The target was a predicted kinase from Alphaproteobacteria, possibly just one domain of it.

Target sequence: MSLEKPTLHLVCGKIAAGKSSLTSALGKQPHTVVVVEDYWLAHLFPGEQNSLADYVRNATRLRDAMSGHLIDLLRSGLSVVLDFPANTPVIRAWMRSLFEEVRCGHQLHYLDVPDEVCKSRLSRRNSDGTHEFTVSDDDFALFTKHFVPPAPEEGFDVVLHRAYPPITLSQLRQARAGRG

Starting minibinder: MSIKVKGYDQLTPEEQKFFQLFEELLAKARAAIKSGKASEEEMAQISELVQMFADQGEKIAEQNAERRKAQ

Predicted structure:
């Protein structure tokens, strides 16, 4: 049995760009696992998020601890999907260190979705007129303030994704009319 | 204060704790912006963390919606 070279999948995109649909689809590939980081802060550092510095320090410690496990998964022949945003050069550099250490393949999936489309998806109502997940425009701005699209000099193998459900004419007209 | 999830009472205790931490993080991030004391590098790290929590919050809300449909 020959082992195929594993691939580290990085996913970059704004909130509501479609990252969770993509990571789910990638995770269905053979010999592929999806790794999620977020639940672990509460479990590993209970009661230790009293300041912003605490959140940042604890997230950094978690990522340092995860590095060995991620490398072990890749070396075992599994492809890995990192189910957290690769939205800044700093986080992408850390992710690069993983696949460079293993000398395996990588793909940086860039979901290039305009802000207006992401906001439209977040304001979308269910058939009963309610929202599944609601964020304010101020929170959207906070979420996206330091988003940095991948630059060519970073040297990633970028897979560009612009295929997203089109915003409806009604939604577009309402957004433009709501300015008045 | 501005994050709302439909069917919050149907979230697991761990998922509810996540949204409590998320609201606290947002409150702290907004206070840091108002104070002007955080460095540009610190604000970038905070923004990265907020982006991660926002993605996870969206995922939890979608998973909860799917669980409610299966009832």
């Amino acid at each position: 049995m020959s082992l195929e070279k594993p691939t580290l999948h990085l996913v970059c995109g704004k909130i509501a760009a479609g990252k969770s649909s993509l990571t789910s689809a990638l995770g269905k590939q053979p010999h592929t696992v999806v790794v999620v980081e977020d639940y672990w802060l509460a479990h590993l550092f209970p009661g230790e998020q009293n300041s912003l510095a605490d959140y940042v320090r604890n997230a950094t410690r978690l990522r340092d601890a995860m590095s060995g496990h991620l490398i072990d998964l890749l070396r075992s022949g599994l492809s890995v999907v990192l189910d957290f945003p690769a939205n800044t050069p700093v986080i992408r550099a850390w992710m690069r260190s993983l696949f460079e250490e293993v000398r395996c393949g990588h793909q940086l999936h860039y979901l290039d979705v305009p802000d207006e489309v992401c906001k439209s998806r977040l304001s979308r109502r269910n058939s009963d007129g309610t929202h599944e997940f609601t964020v304010s425009d101020d929170d959207f701005a906070l979420f996206t303030k330091h988003f940095v699209p991948p630059a060519p000099e970073e040297g990633f193998d970028v897979v560009l994704h612009r295929a997203y459900p089109p915003i409806t004419l009604s939604q577009l007209r309402q957004a433009r009319a709501g300015r008045g | 204060m501005s994050i709302k999830v439909k069917g919050y009472d149907q979230l697991t205790p761990e998922e509810q704790k996540f949204f409590q931490l998320f609201e606290e993080l947002l409150a702290k991030a907004r206070a840091a912006i108002k104070s002007g004391k955080a460095s540009e590098e610190e604000m970038a790290q905070i923004s990265e963390l907020v982006q991660m929590f926002a993605d996870q919050g969206e995922k939890i809300a979608e998973q909860n919606a799917e669980r409610r449909k299966a009832q």

Every structure and binding outcome here was computed, and none was measured.

The first mutant, R30N+M43S+V50F+A61L, ranked far lower than the starting design. On the binder's first helix, N30 kept only a hydrogen bond to target D139, where arginine had made a salt bridge. On its second helix, the bulkier F50 and L61 added packing against target L142 and E132, but extra contact did not mean a better prediction.

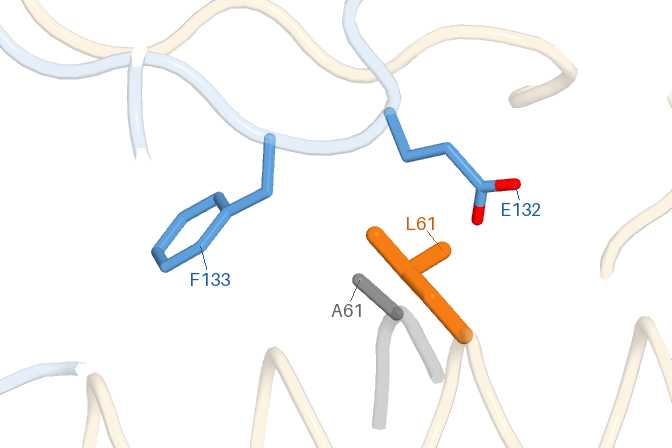
A61L beside target E132 and F133, with the old side chain gray, the new one orange and target residues blue. Dashes in these pictures mark polar contacts in a single prediction; some don't hold up in repeat predictions, and the text doesn't count them.

M43S+E48H scored about level with the start. Binder S43 settled against target H146, while H48 stayed on I91 but gave up the glutamate's hydrogen bond to T88. Gain and loss may have cancelled.

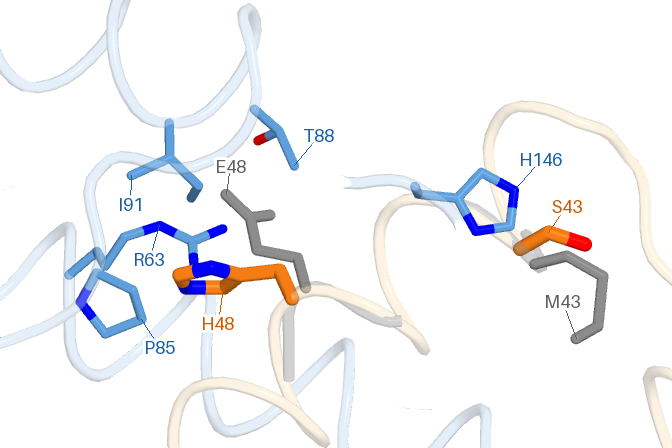
E48H and M43S, with target residues including T88, I91 and H146.

A44F+L49F+E62R+R68Q also left the ranking essentially unchanged. The new phenylalanines reached target V90 and A59, and Q68 lost the salt bridge to target E132. There seemed to be room for larger hydrophobic groups, though with no net benefit here.

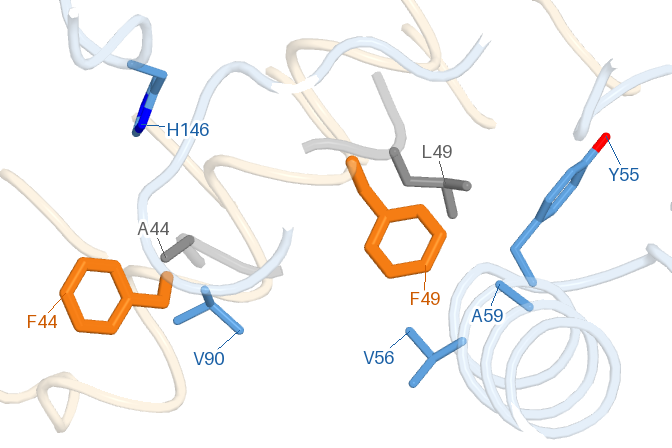
L49F and A44F near target Y55, V56, A59 and V90.

S2G+I33D ranked higher and became the best design so far. Near the binder's N-terminus, G2 traded serine's hydrogen bond to target D139 for a backbone hydrogen bond with S136. On the first helix, isoleucine had only grazed target L142, whereas D33 rested against it and formed a salt bridge with K145. Either change could have helped, and both were carried forward.

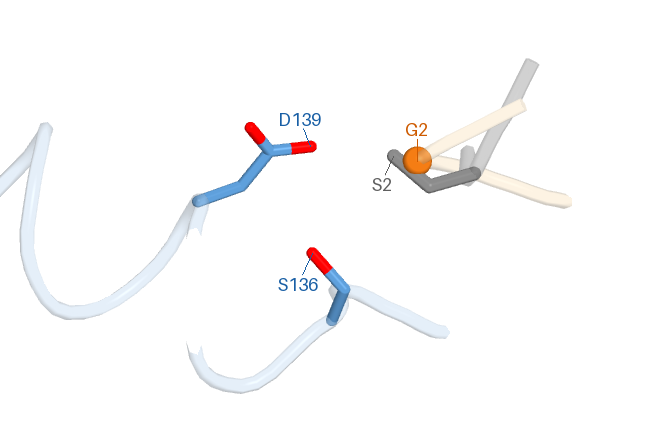
S2G with target S136 and D139.

I3V+K6Q+Q56N+K59F was a poorer predicted binder than that design. Binder Q6 kept its backbone pairing with target E132 but lost the salt bridge to D128, and F59 lost the one to D83. Removing positive charges that faced acidic partners was a plausible cause.

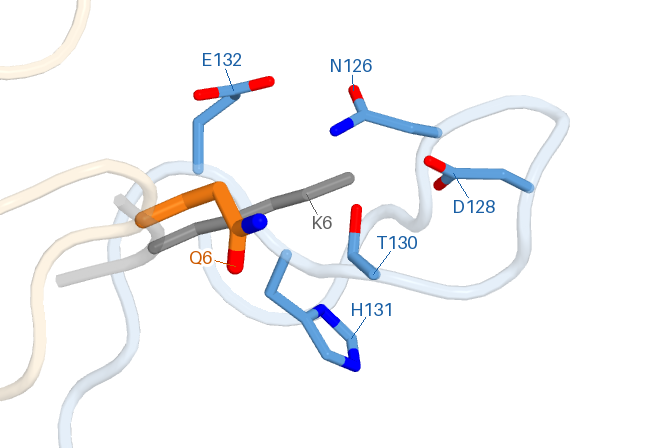
K6Q against the target loop containing D128, T130 and E132.

With F18W+L25M+M43T+E62P, the score hardly moved. The binder shifted, with W18 moving from target Y39 to Y55 and M25 from Y55 to L52. Its first helix gained packing on target N50 and S51 while losing a hydrogen bond to H43, apparently an even exchange.

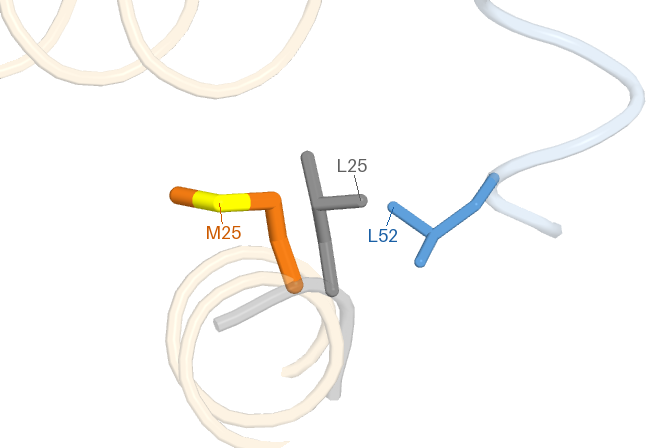
L25M near target L52, with the old binder laid onto the new pose.

D33F+E40T+A44T+A65G ranked alongside the best design so far. Binder F33 lost the salt bridge but lay against target L142 and K145, perhaps using the lysine's hydrocarbon stem. A charge at 33 therefore seemed dispensable.

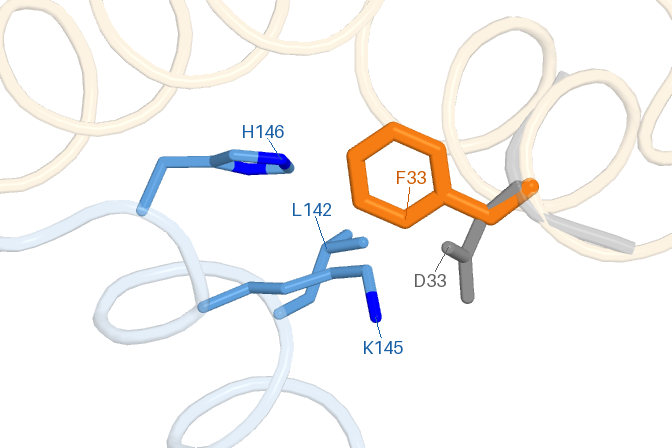
D33F with target L142, K145 and H146.

L25F+A29L+E58Q+K59M was inferior by the score. Binder F25 stayed on target Y55 and L29 gained packing on L142, but Q58 lost touch with A16. Methionine at 59 could not keep the salt bridge to target D83, so once again a drop accompanied the loss of that lysine.

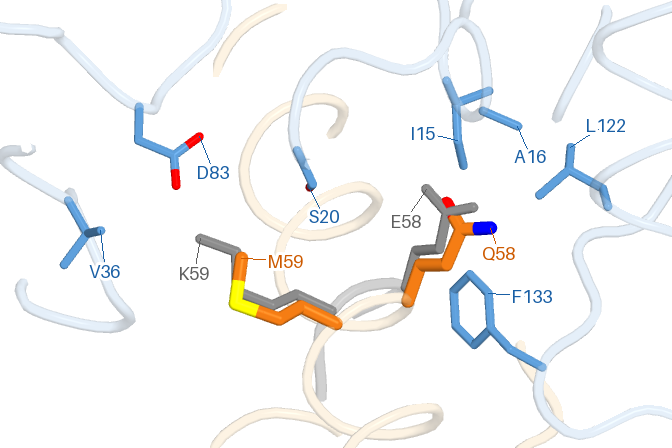
E58Q and K59M among target residues including A16, D83 and F133.

G2S+E40K+L49V+A65P ranked lower. Binder L49 had spanned Y55, V56 and A59 on a target helix, and the shorter valine reached only Y55. P65, a residue that suits helices poorly, lost contact with target E132, and the neighbouring salt bridge from binder R68 went too. The backbone bond from position 2 to target S136 also disappeared, leaving several possible causes.

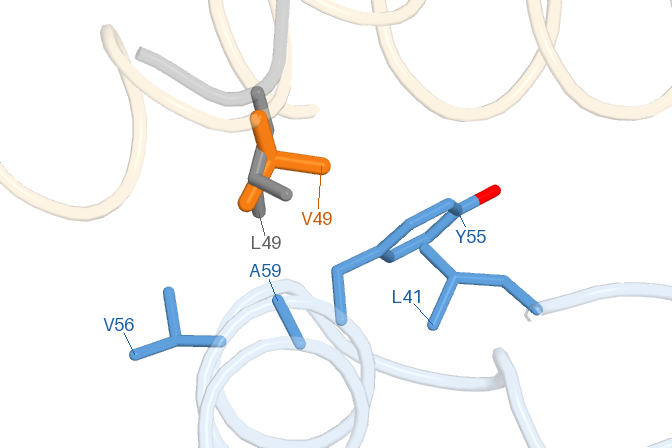
L49V with target L41, Y55, V56 and A59.

L25W+L49V came out as a far poorer predicted binder. Binder V49 again let go of target V56 and A59, while W25 left Y55 for S51 and L52. The first helix also lost its contacts with target Y39 and H43. Valine was probably too small and tryptophan may have been too large, but neither was tested alone.

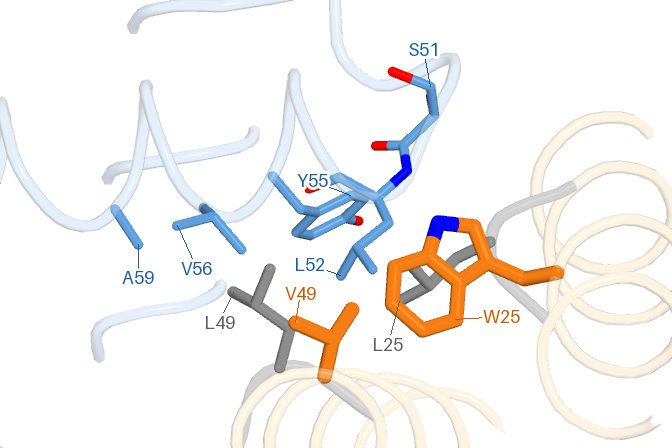
L25W and L49V along target S51, L52, Y55, V56 and A59.

E41K+M43E+Q56M+Q63E was far superior by the score and became the best design so far, with all four changes carried forward. Binder M56 packed against target D38, where glutamine had only brushed E37 and Y39. The binder shifted, its first helix leaving target Y39 and H43 for N50 and S51. Yet K41 made no steady contact, E43 loosened the packing on target H146, and E63 put a like charge near D38. A similar shift had earlier brought no gain, so the contacts did not explain an improvement this large.

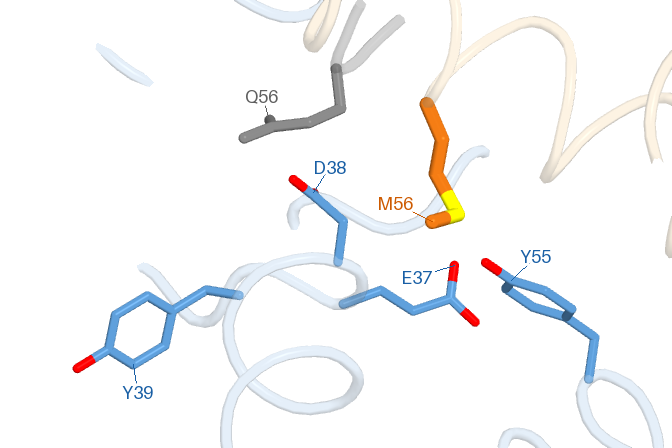
Q56M with target E37, D38, Y39 and Y55.

Against this new design, E14D+F19Y made no appreciable difference to the ranking. Binder D14 gained a hydrogen bond to the backbone of target G47, and Y19 skimmed F133 just as phenylalanine had. Both conservative changes appeared to lie at the fringe of the interface.

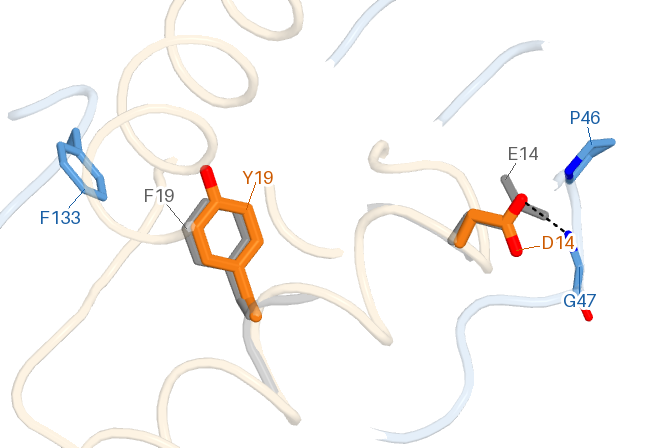
E14D and F19Y near target P46, G47 and F133.

K4S+F19N+F53Y+K59N ranked far lower. Binder K59 had by now been bridging both D38 and D83 on the target, and asparagine kept only a hydrogen bond to D38. The binder's short strand also slipped, with position 4 pairing to target E132 instead of T134 and K6 losing its backbone partner. Either disruption could have been costly, while Y53 kept the phenylalanine's packing.

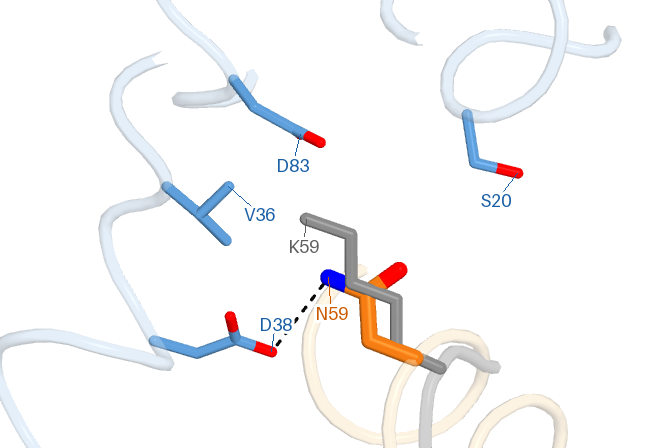
K59N with target S20, V36, D38 and D83.

G2S+D33E was neither superior nor inferior by the score. Binder S2 regained its hydrogen bond to target D139, and E33 preserved the salt bridge to K145. Glycine at 2 thus seemed unnecessary in this setting, and either acid served at 33.

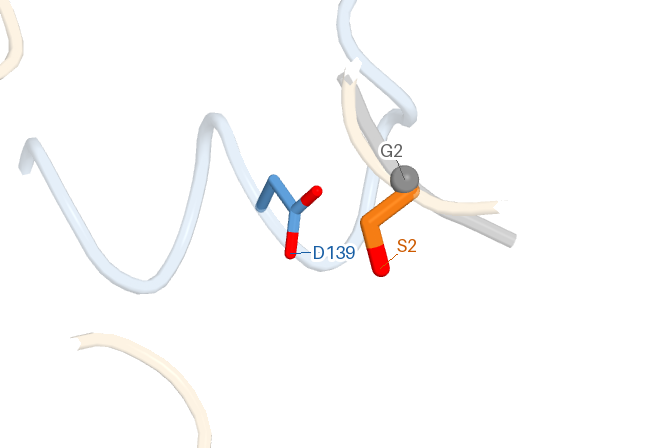
G2S beside target D139.

G2S+K41E+E43M+D55S gave a poorer predicted binder. Binder S55 stayed on target P85 and escaped the like charges of D38 and D83, but lost the salt bridge to K19, which may have mattered more. Binder M56 also came off target D38. Because the mutant undid two changes from the large improvement as well, the cause remained uncertain.

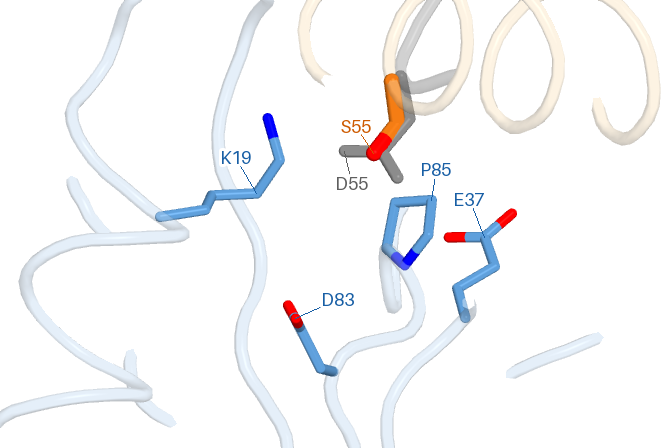
D55S with target K19, E37, D83 and P85.

S47H+Q51F+M52W+E58I ranked far lower. Binder W52 packed broadly, from target E37 and L41 to P85, and I58 reached I15, L122 and F133. However, H47 lost the hydrogen bond to target H146, F51 lost those to N87 and the backbone of F143 and H146, and I58 lost the one to the backbone of A16. Added bulk probably could not compensate for leaving those polar groups without partners.

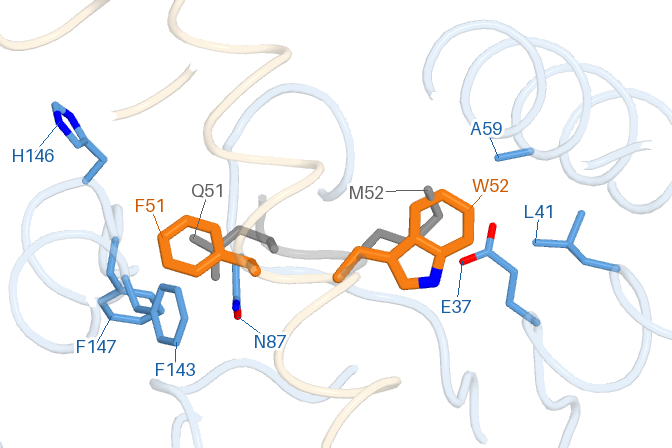
Q51F and M52W among target residues including E37, L41, N87, F143 and H146.

The best design overall was therefore S2G+I33D+E41K+M43E+Q56M+Q63E, which ranked far higher than the start and had a confidently predicted interface.

Final sequence: MGIKVKGYDQLTPEEQKFFQLFEELLAKARAADKSGKASEKEEAQISELVQMFADMGEKIAEENAERRKAQ

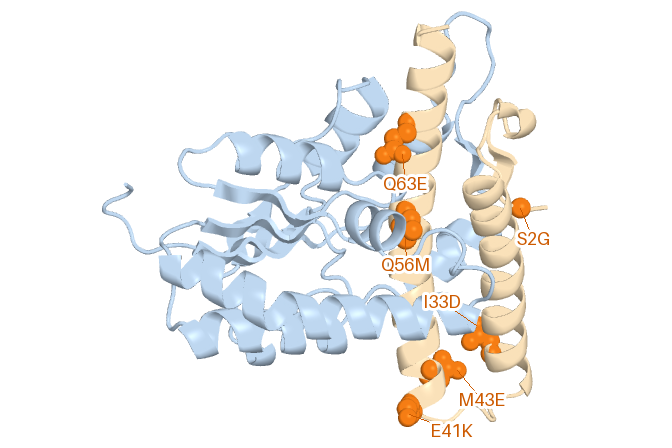
The whole final complex, with the target pale blue, the binder pale orange and side chains that differ from the start as orange spheres.

Since changes always came in groups, the lessons for single positions are inferences. The predictions favored a binder with charges matched to the target: K59 facing D38 and D83, D55 facing K19, K6 facing D128, and R30 facing D139. They also favored hydrogen-bonding side chains at binder 47, 51 and 58, and an N-terminal strand paired with target E132 and T134.

Hydrophobic binder residues carried much of the remaining interface, with F22, L26 and V50 on target F143, and F53 on L52 and Y55. Leucine or phenylalanine suited binder 49, and leucine or methionine suited 25. Methionine at 56 was part of the largest predicted gain, while 33 accepted an acid or an aromatic ring. The predictions argued against removing the lysine at 59, shrinking 49 to valine, placing large rings at 25, and trading the second helix's hydrogen bonds for bulk.